Mutations in a nanobody designed against a DUF6908 domain-containing protein

The target is a DUF6908 domain-containing protein from Bacteroidota.

Target sequence: MKKISQQATQIFSQIIDKMGNRSHMKLESSGYMPLTVELLSQFITTAAGQGRLYSLCHYYKLNGDLMRDPEMCFLVVDNRTEPNDFKQLHICPQMYQDDNFSKYEESIELENNAVMAFWPEIQHKHCVFANYWLNNLQQQGFIS

Starting nanobody (VHH), numbered sequentially along the chain: EVQLVESGGGLVQAGGSLRLSCVASGISIEGHFLAWYRQPPGNERDWVATIKGGGTDYADSVKGRFTVSRDNAKNTLYLQMNSLEPEDTATYYCWDFHIDIWGQGTLVTVSS

The two are predicted to dock like this:
């Protein structure tokens, strides 16, 4: 399974920390639409341990309709024994959706709360985007 | 028909420079997440650089030597390659993430 970069992993870990015990959160930055964060599922069976599925979504409105720009889902397996051991925090893209381009792709197939298959080439492309997007979200002030 | 067409490849001596162009037709690339990849002879395609809006990112092997940029008026993506090394020899491709389209590639050969 393809993981996002160490820098992107550190940024994502800050989002997880802010989330705490909540299953839904909005991160705000002046001049931007809020970033919506959701915990979609937990106790997902993976080869690396139990995983959690998070969604990150930026919305905008078009004539009253909410449009995803984009939504990404991430499978997170946290095997850390120390909070800063990010090599043991595995964050893999699971899904990408972009309503502007009518694009929907899954890189991990989940069934019965377990990983059934994954597509490394699709997942790599989503990692390249996620590495940029998470850094951009931090620079825009959503994280800190 | 939507197309990406790379150009500017060629033979260059180590330490030299080249600028690659990727001209898009049939769609505007403004606001798109765009990337350069390269495929060394006999190897897999490797990520080189990305650009979206004013933000850029680079592979460690090219940081400080390569610069990605875009000209929206010309609908063109650029890769400025400086201080070229023989290890930079590859076919270079541009890629649009949103529409998942690749160019045909342009060959860069760096001789020692």
């Amino acid at each position: 399974m393809k993981k996002i970069s160490q820098q992107a992993t550190q940024i994502f870990s800050q989002i997880i920390d802010k989330m705490g015990n909540r299953s839904h959160m909005k991160l705000e930055s002046s001049g931007y639409m809020p970033l919506t964060v959701e915990l979609l599922s937990q106790f997902i069976t993976t080869a690396a341990g139990q995983g959690r599925l998070y969604s990150l979504c930026h919305y905008y409105k078009l004539n009253g309709d909410l449009m995803r720009d984009p939504e990404m889902c991430f499978l997170v397996v946290d095997n850390r024994t120390e909070p800063n051991d990010f090599k043991q925090l595995h964050i893999c893209p699971q899904m990408y959706q972009d309503d502007n381009f009518s694009k929907y792709e899954e890189s991990i197939e989940l069934e019965n709360n377990a990983v059934m298959a994954f597509w490394p080439e699709i997942q790599h492309k989503h990692c390249v985007f996620a590495n940029y997007w998470l850094n951009n979200l931090q620079q825009q002030g959503f994280i800190s | 028909e939507v197309q990406l067409v790379e150009s500017g490849g060629g033979l260059v001596q180590a330490g030299g420079s080249l600028r690659l162009s990727c001209v898009a037709s049939g769609i505007s690339i403004e606001g798109h997440f765009l990337a350069w990849y390269r495929q060394p002879p006999g190897n897999e395609r490797d990520w080189v650089a990305t650009i979206k809006g004013g933000g850029t990112d680079y592979a460690d092997s090219v940081k400080g030597r390569f610069t990605v940029s875009r000209d929206n008026a010309k609908n063109t993506l650029y890769l400025q390659m400086n201080s070229l090394e023989p290890e930079d020899t590859a076919t270079y491709y541009c890629w649009d993430f949103h529409i998942d389209i690749w160019g045909q590639g342009t060959l860069v050969t760096v001789s020692s």

Computation, not experiment, underlies every structure and every effect on binding described here.

Design 1. F33Q/F97D replaces two aromatic residues of the starting binder, which serves as the baseline. F33, in CDR1, packs against target V128, F129 and Y132, and F97, in CDR3, against target Y96, K103, H126 and F129. The pair greatly weakens predicted binding, and no reliable complex emerges. Polar side chains probably suit these largely hydrophobic contacts poorly, although either mutation could be responsible.

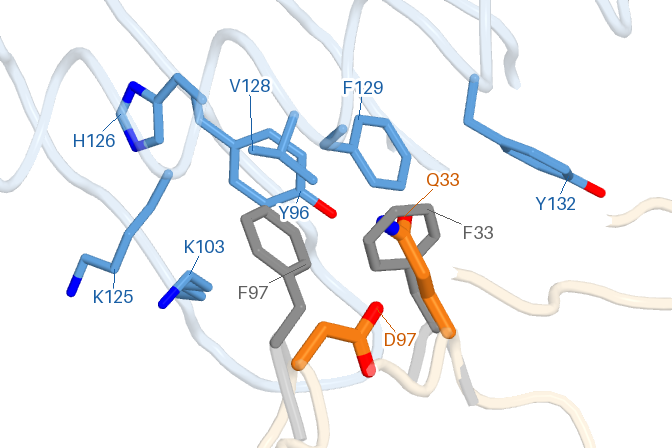
F33Q/F97D overlaid on the baseline pose near target Y96, V128, F129 and Y132, with old side chains gray, new ones orange and target residues blue. Here and below, any dashes link polar atoms that lie close in one sampled model; the text counts only contacts that most of the models share.

Design 2. F97M/I99T exchanges the same CDR3 ring for a flexible, nonpolar side chain and alters I99, which has no stable contact with the target. In this binder, the pair leaves predicted binding essentially unchanged, and the baseline stands. M97 still rests on target Y96 and F129 and forms a backbone hydrogen bond with K103, but no longer packs against H126 or K103. T99 makes no lasting contact, while binder W102 now meets target K125. The gains may offset the losses.

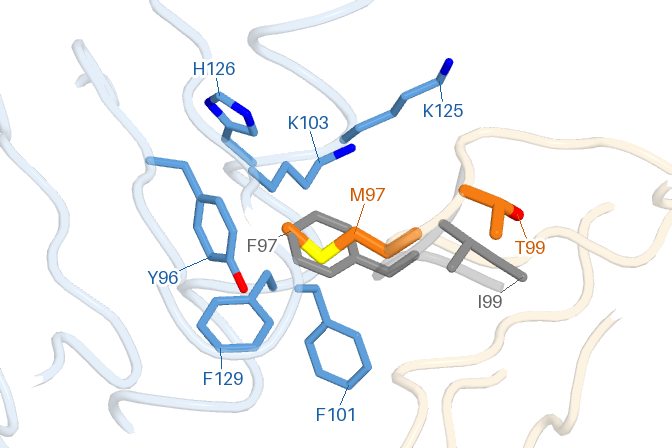
F97M/I99T with target Y96, K103, K125, H126 and F129.

Design 3. F33W enlarges the CDR1 ring that lies against target V128, F129 and Y132. Owing to this mutation alone, the modelled complex weakens sharply and has no dependable pose. Aromatic character is evidently not enough, and the larger indole may not fit the space that phenylalanine occupies.

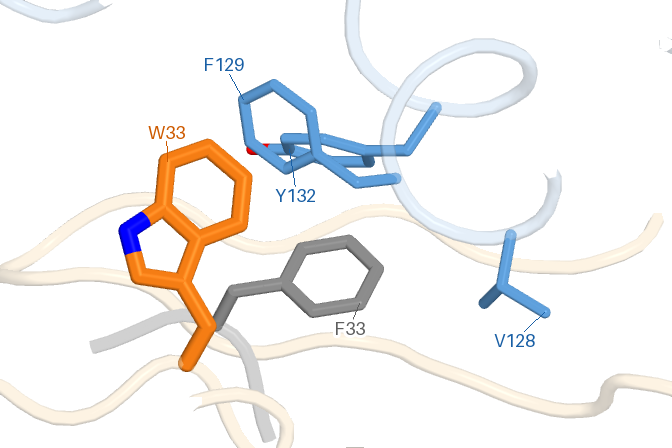
F33W with target V128, F129 and Y132.

Design 4. T50D puts a negative charge at a CDR2 position that only grazes target V128. The mutation improves predicted binding, and this design becomes the baseline. D50 lightly touches target V128 and Y132, while binder F97 stops packing against target K103, to which it has a backbone hydrogen bond. These small changes do not explain the gain.

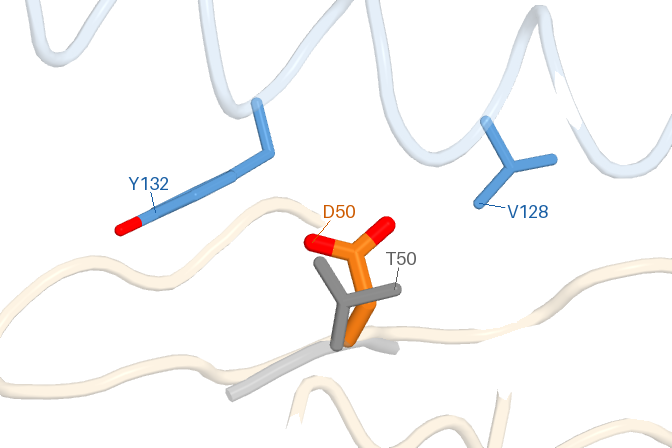
T50D with target V128 and Y132.

Design 5. K52V/W95F shortens two side chains: K52 in CDR2, which now packs against target F129 and Y132, and W95 in CDR3, which lies against target K125. In this binder, the pair strongly reduces predicted binding, leaving the nanobody without a credible placement. Both replacements may lack the reach of the original residues, but their effects cannot be separated.

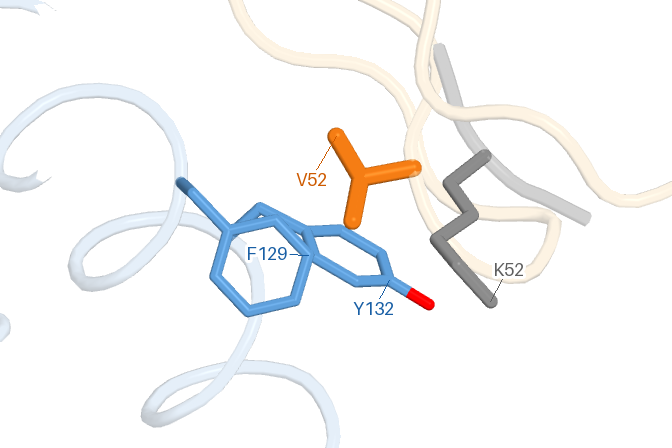
K52V overlaid on the baseline pose, with target F129 and Y132.

Design 6. F33H/F97L changes the binder rings that contact target V128, F129 and Y132 and target Y96, H126 and F129, respectively. Owing to these mutations, the computed complex weakens greatly, and its geometry is uncertain. Histidine is more polar than phenylalanine, and leucine is branched and has no flat face, so either could disturb the packing around target F129.

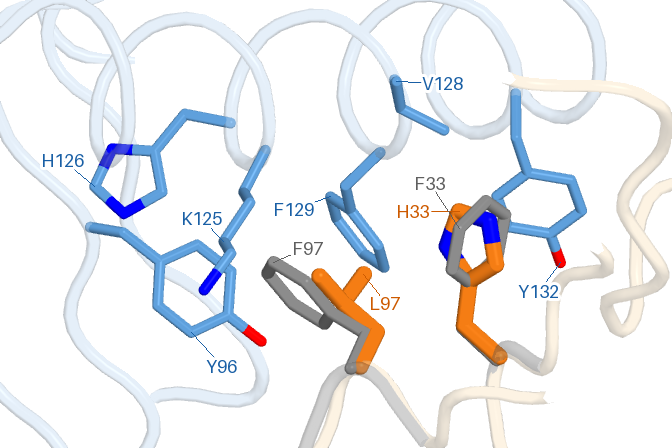
F33H/F97L overlaid on the baseline pose, with target Y96, H126, V128, F129 and Y132.

Design 7. F97M is made by itself on the T50D baseline, where F97 packs against target Y96, H126 and F129 and its backbone bonds to K103. The mutation weakens predicted binding and is not retained. M97 preserves all of these contacts except the one with H126, whose loss may account for the decline. The neutral result of design 2 involved both I99T and a different baseline.

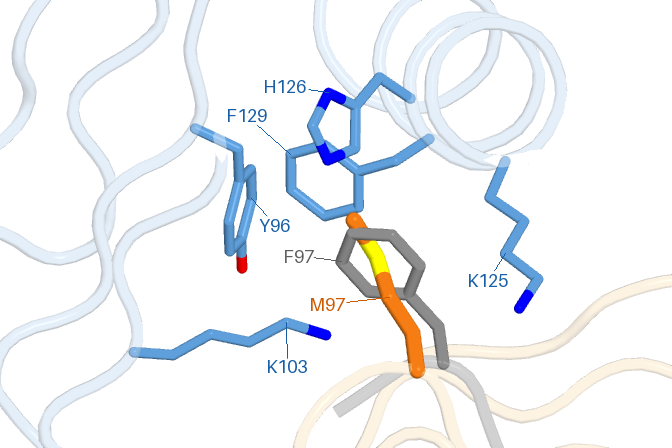
F97M with target Y96, K103, H126 and F129.

Design 8. F97L/D100S alters the same ring together with CDR3 residue D100, which forms a salt bridge with target K125 but also lies near the like-charged target E105. In this binder, the pair markedly reduces predicted binding, and no trustworthy pose results. Serine removes a possible repulsion at the price of the salt bridge. F97L is shared with design 6 and may contribute to both results, though neither isolates it.

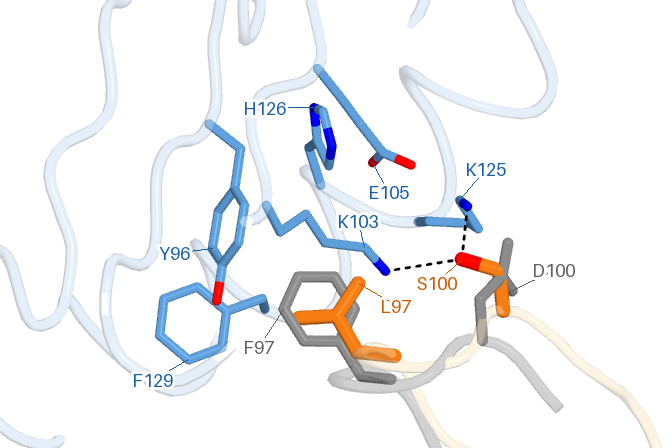
F97L/D100S with target Y96, E105, K125, H126 and F129.

Design 9. K52A/W95E removes the binder lysine that lies along target F129 and Y132 and places an acid where tryptophan meets target K125. Owing to these mutations, the modelled complex weakens, and the baseline is unchanged. E95 forms a salt bridge with K125, but A52 reaches only Y132, and framework residue Y37 loses its hydrogen bond to target H124. The new charge pair apparently does not make up for the lost contacts. Design 5 fares worse with larger residues than these at position 52, so side-chain length alone is an incomplete explanation.

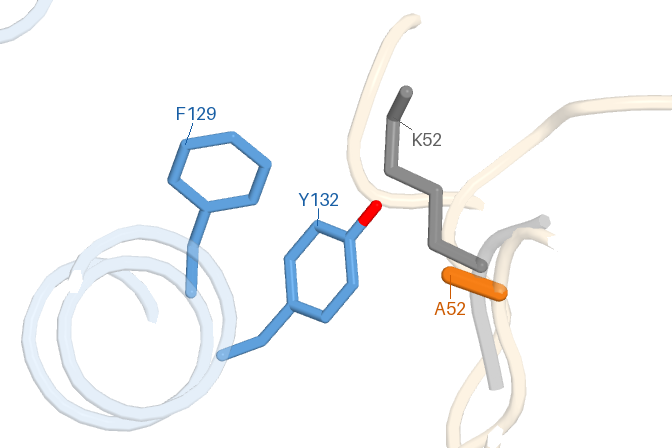
K52A with target F129 and Y132.

Design 10. D57L/F97M combines a mutation at CDR2 residue D57, which has no persistent target contact, with replacement of the ring on target Y96, H126 and F129. The pair improves predicted binding, and both mutations enter the baseline. L57 packs against target N131 and N135, and M97 behaves as in design 7. Binder K52 gains a salt bridge to target D69 and a backbone hydrogen bond to Y132, while binder Y37 ceases to pack against target H124. Because F97M alone is unfavorable on the same background, the gain points to D57L, which probably extends the interface along the target helix.

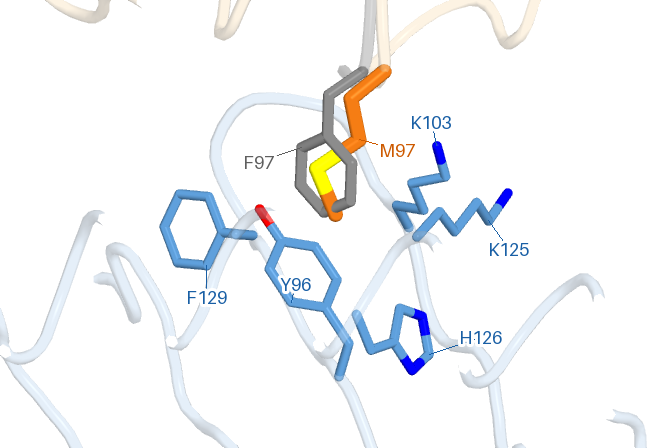
F97M with target Y96, K103, H126 and F129.

Design 11. T56N/W95L changes a CDR2 residue that brushes target Y132 and N135, along with the tryptophan on target K125. In this binder, the pair does not appreciably alter predicted binding and is not carried forward. The nanobody adopts a different pose, however, with L95 against target Y132 and N56 just touching target Y32. The result therefore does not show that leucine can stand in for W95 in the original arrangement.

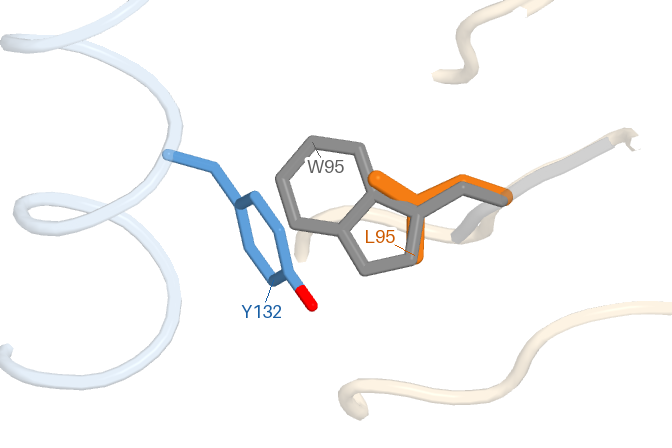
W95L with target Y132, with the earlier binder overlaid on the new pose.

Design 12. K52W replaces the binder lysine that pairs with target D69, packs against Y132 and bonds to it through the backbone. Owing to this mutation, the computed complex weakens greatly. The salt bridge is gone, yet W52 keeps both Y132 interactions and adds F129. Binder D50 and L57 also come to pack against Y132, and binder D100 against target K125. Additional contacts thus need not help. The lost charge or the bulk of the indole may matter, but the contacts do not account for so large a drop.

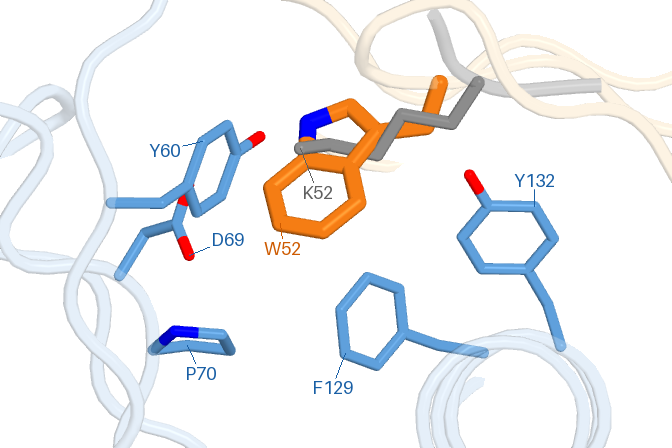
K52W with target D69, F129 and Y132.

Design 13. H32I/F33L makes two CDR1 rings aliphatic: H32, which rests on target F101, and F33, which contacts target V128, F129 and Y132. The pair severely weakens predicted binding, and no well-defined complex forms. Hydrophobicity alone seems insufficient here, perhaps because flat rings fit the target's aromatic residues better. Neither position can be singled out.

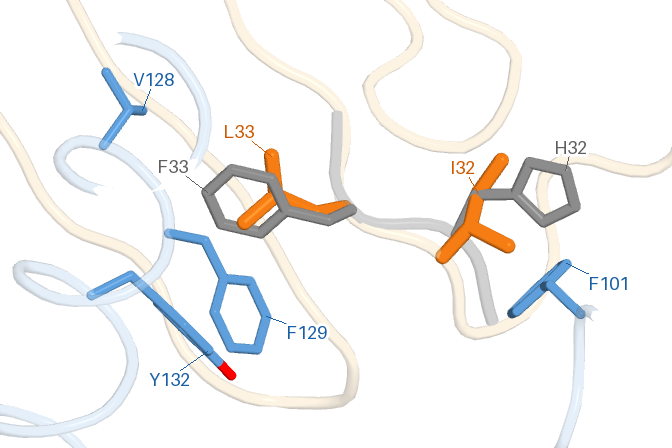
H32I/F33L overlaid on the baseline pose, with target F101, V128, F129 and Y132.

Design 14. F33W/D50S enlarges the ring on target V128, F129 and Y132 and shrinks the nearby binder aspartate, which skims V128 and Y132. In this binder, the pair greatly reduces predicted binding, with no reliable pose. F33W has this effect by itself in design 3, so it is the likelier cause, and serine at position 50 does not rescue it.

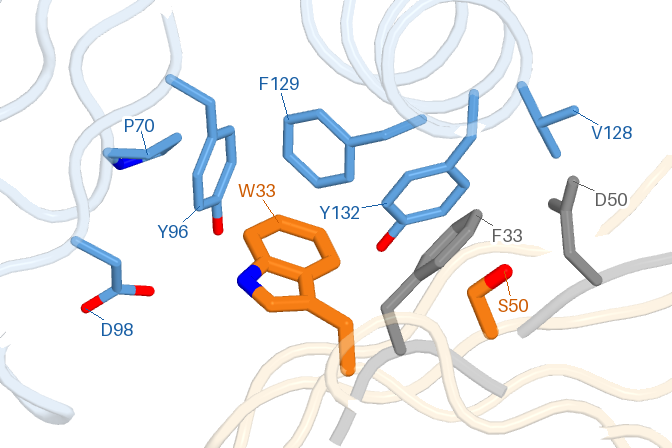
F33W/D50S with target V128, F129 and Y132.

Design 15. F33Y/D100E adds a hydroxyl to the same CDR1 ring and lengthens the acid that pairs with target K125. Owing to these mutations, the modelled complex weakens sharply, and the nanobody cannot be placed with confidence. Both changes are conservative, which suggests tight geometric limits at one or both sites. The hydroxyl may lack room, or glutamate may position its charge poorly.

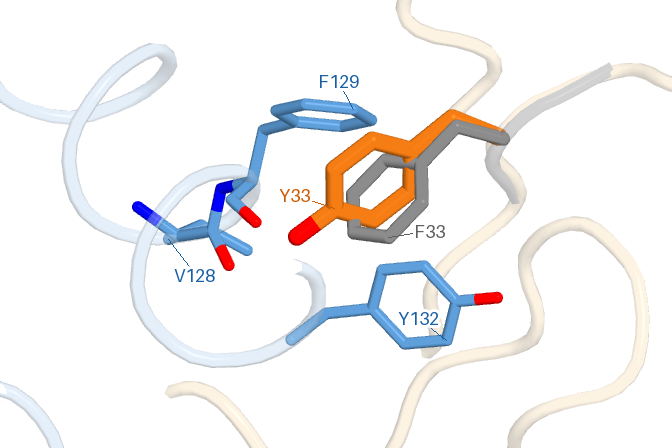
F33Y overlaid on the baseline pose, with target V128, F129 and Y132.

Design 16. K52L/H98Y replaces the lysine that contacts target D69 and Y132, and the CDR3 histidine that packs against target F101 and has a backbone hydrogen bond to K103. The pair weakens predicted binding and is set aside. L52 keeps both Y132 interactions, and binder L57 also reaches Y132, but the D69 salt bridge disappears. Y98 stays on F101 without the K103 bond. Either lost polar contact could contribute.

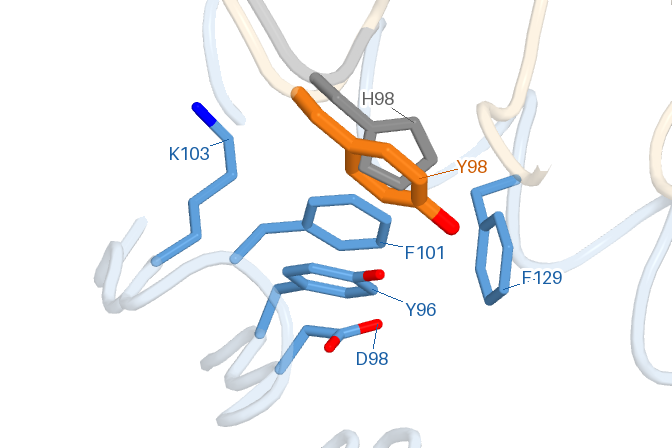
H98Y with target Y96, D98, F101 and K103.

Design 17. G55I adds a branched side chain at a CDR2 glycine that makes only slight contact with target Y132 and N136. In this binder, the mutation reduces predicted binding, so the baseline remains. I55 packs against Y132, and binder Y37 and W102 pick up packing with target H124 and K125, respectively. However, binder K52 loses target D69, and L57 loses target N135. Isoleucine may shift a loop that relies on the small size and flexibility of glycine.

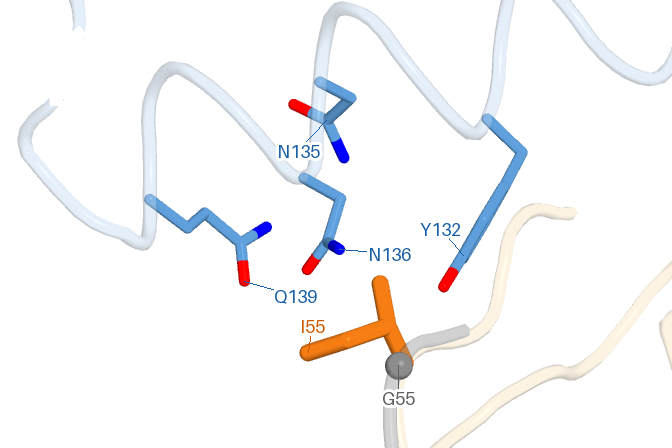
G55I with target Y132, N135 and N136.

Design 18. G54D/H98D introduces acids at a CDR2 glycine with no stable target contact and at the histidine that touches target F101 and K103. Owing to these mutations, the computed complex strengthens, and both are carried forward. D54 also makes no lasting contact. Binder D98 remains against F101, loses the backbone bond to K103 and lies near the like-charged target D98, while binder K52 gives up its salt bridge to target D69. The contacts do not explain the improvement, and neither mutation can be credited alone. That salt bridge and the position 98 backbone bond appear dispensable here, which cautions against using them to explain designs 12, 16 and 17.

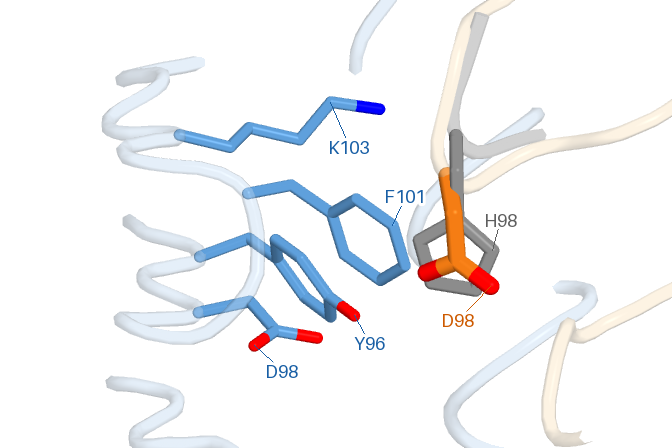
H98D with target Y96, D98, F101 and K103.

Design 18 is the best overall. It carries T50D/G54D/D57L/F97M/H98D and is predicted to bind far better than the starting nanobody, with a confidently modelled interface.

Final sequence: EVQLVESGGGLVQAGGSLRLSCVASGISIEGHFLAWYRQPPGNERDWVADIKGDGTLYADSVKGRFTVSRDNAKNTLYLQMNSLEPEDTATYYCWDMDIDIWGQGTLVTVSS

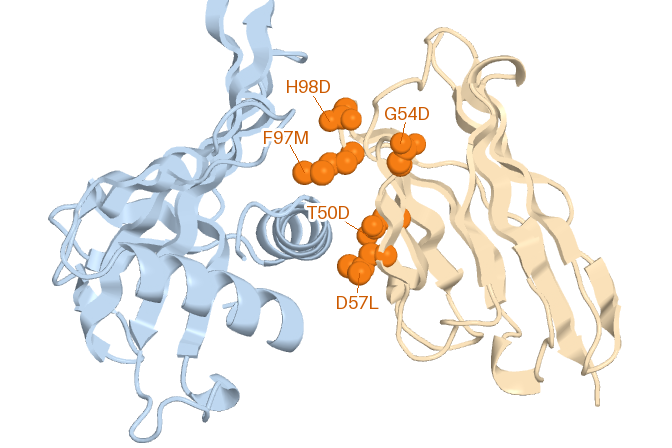
The whole final complex, with the target pale blue, the binder pale orange and side chains that differ from the start as orange spheres.

The predictions favor a binder that covers the helical target residues V128, F129 and Y132 with phenylalanine at position 33, supported by framework W47 on V128 and K52 on Y132. Every design that replaces F33 loses a reliable pose, although only F33W is tested alone, and every design that replaces K52 fares worse. Target Y96 and F129 suit phenylalanine or methionine at binder position 97, with phenylalanine preferred in the direct comparison. Leucine at position 57 adds useful packing on target N131 and N135.

Around this core, the favored design keeps binder W95 and D100 on target K125, Y37 hydrogen-bonded to target H124, and H32 on target F101. Aspartate is favored at position 50 and, as a pair, at 54 and 98, for reasons the contacts leave unclear. The predictions argue against tryptophan at 33 or 52 and isoleucine at 55. Less directly, since these are tested only in pairs, they also argue against leucine or aspartate at 97 and against replacing D100.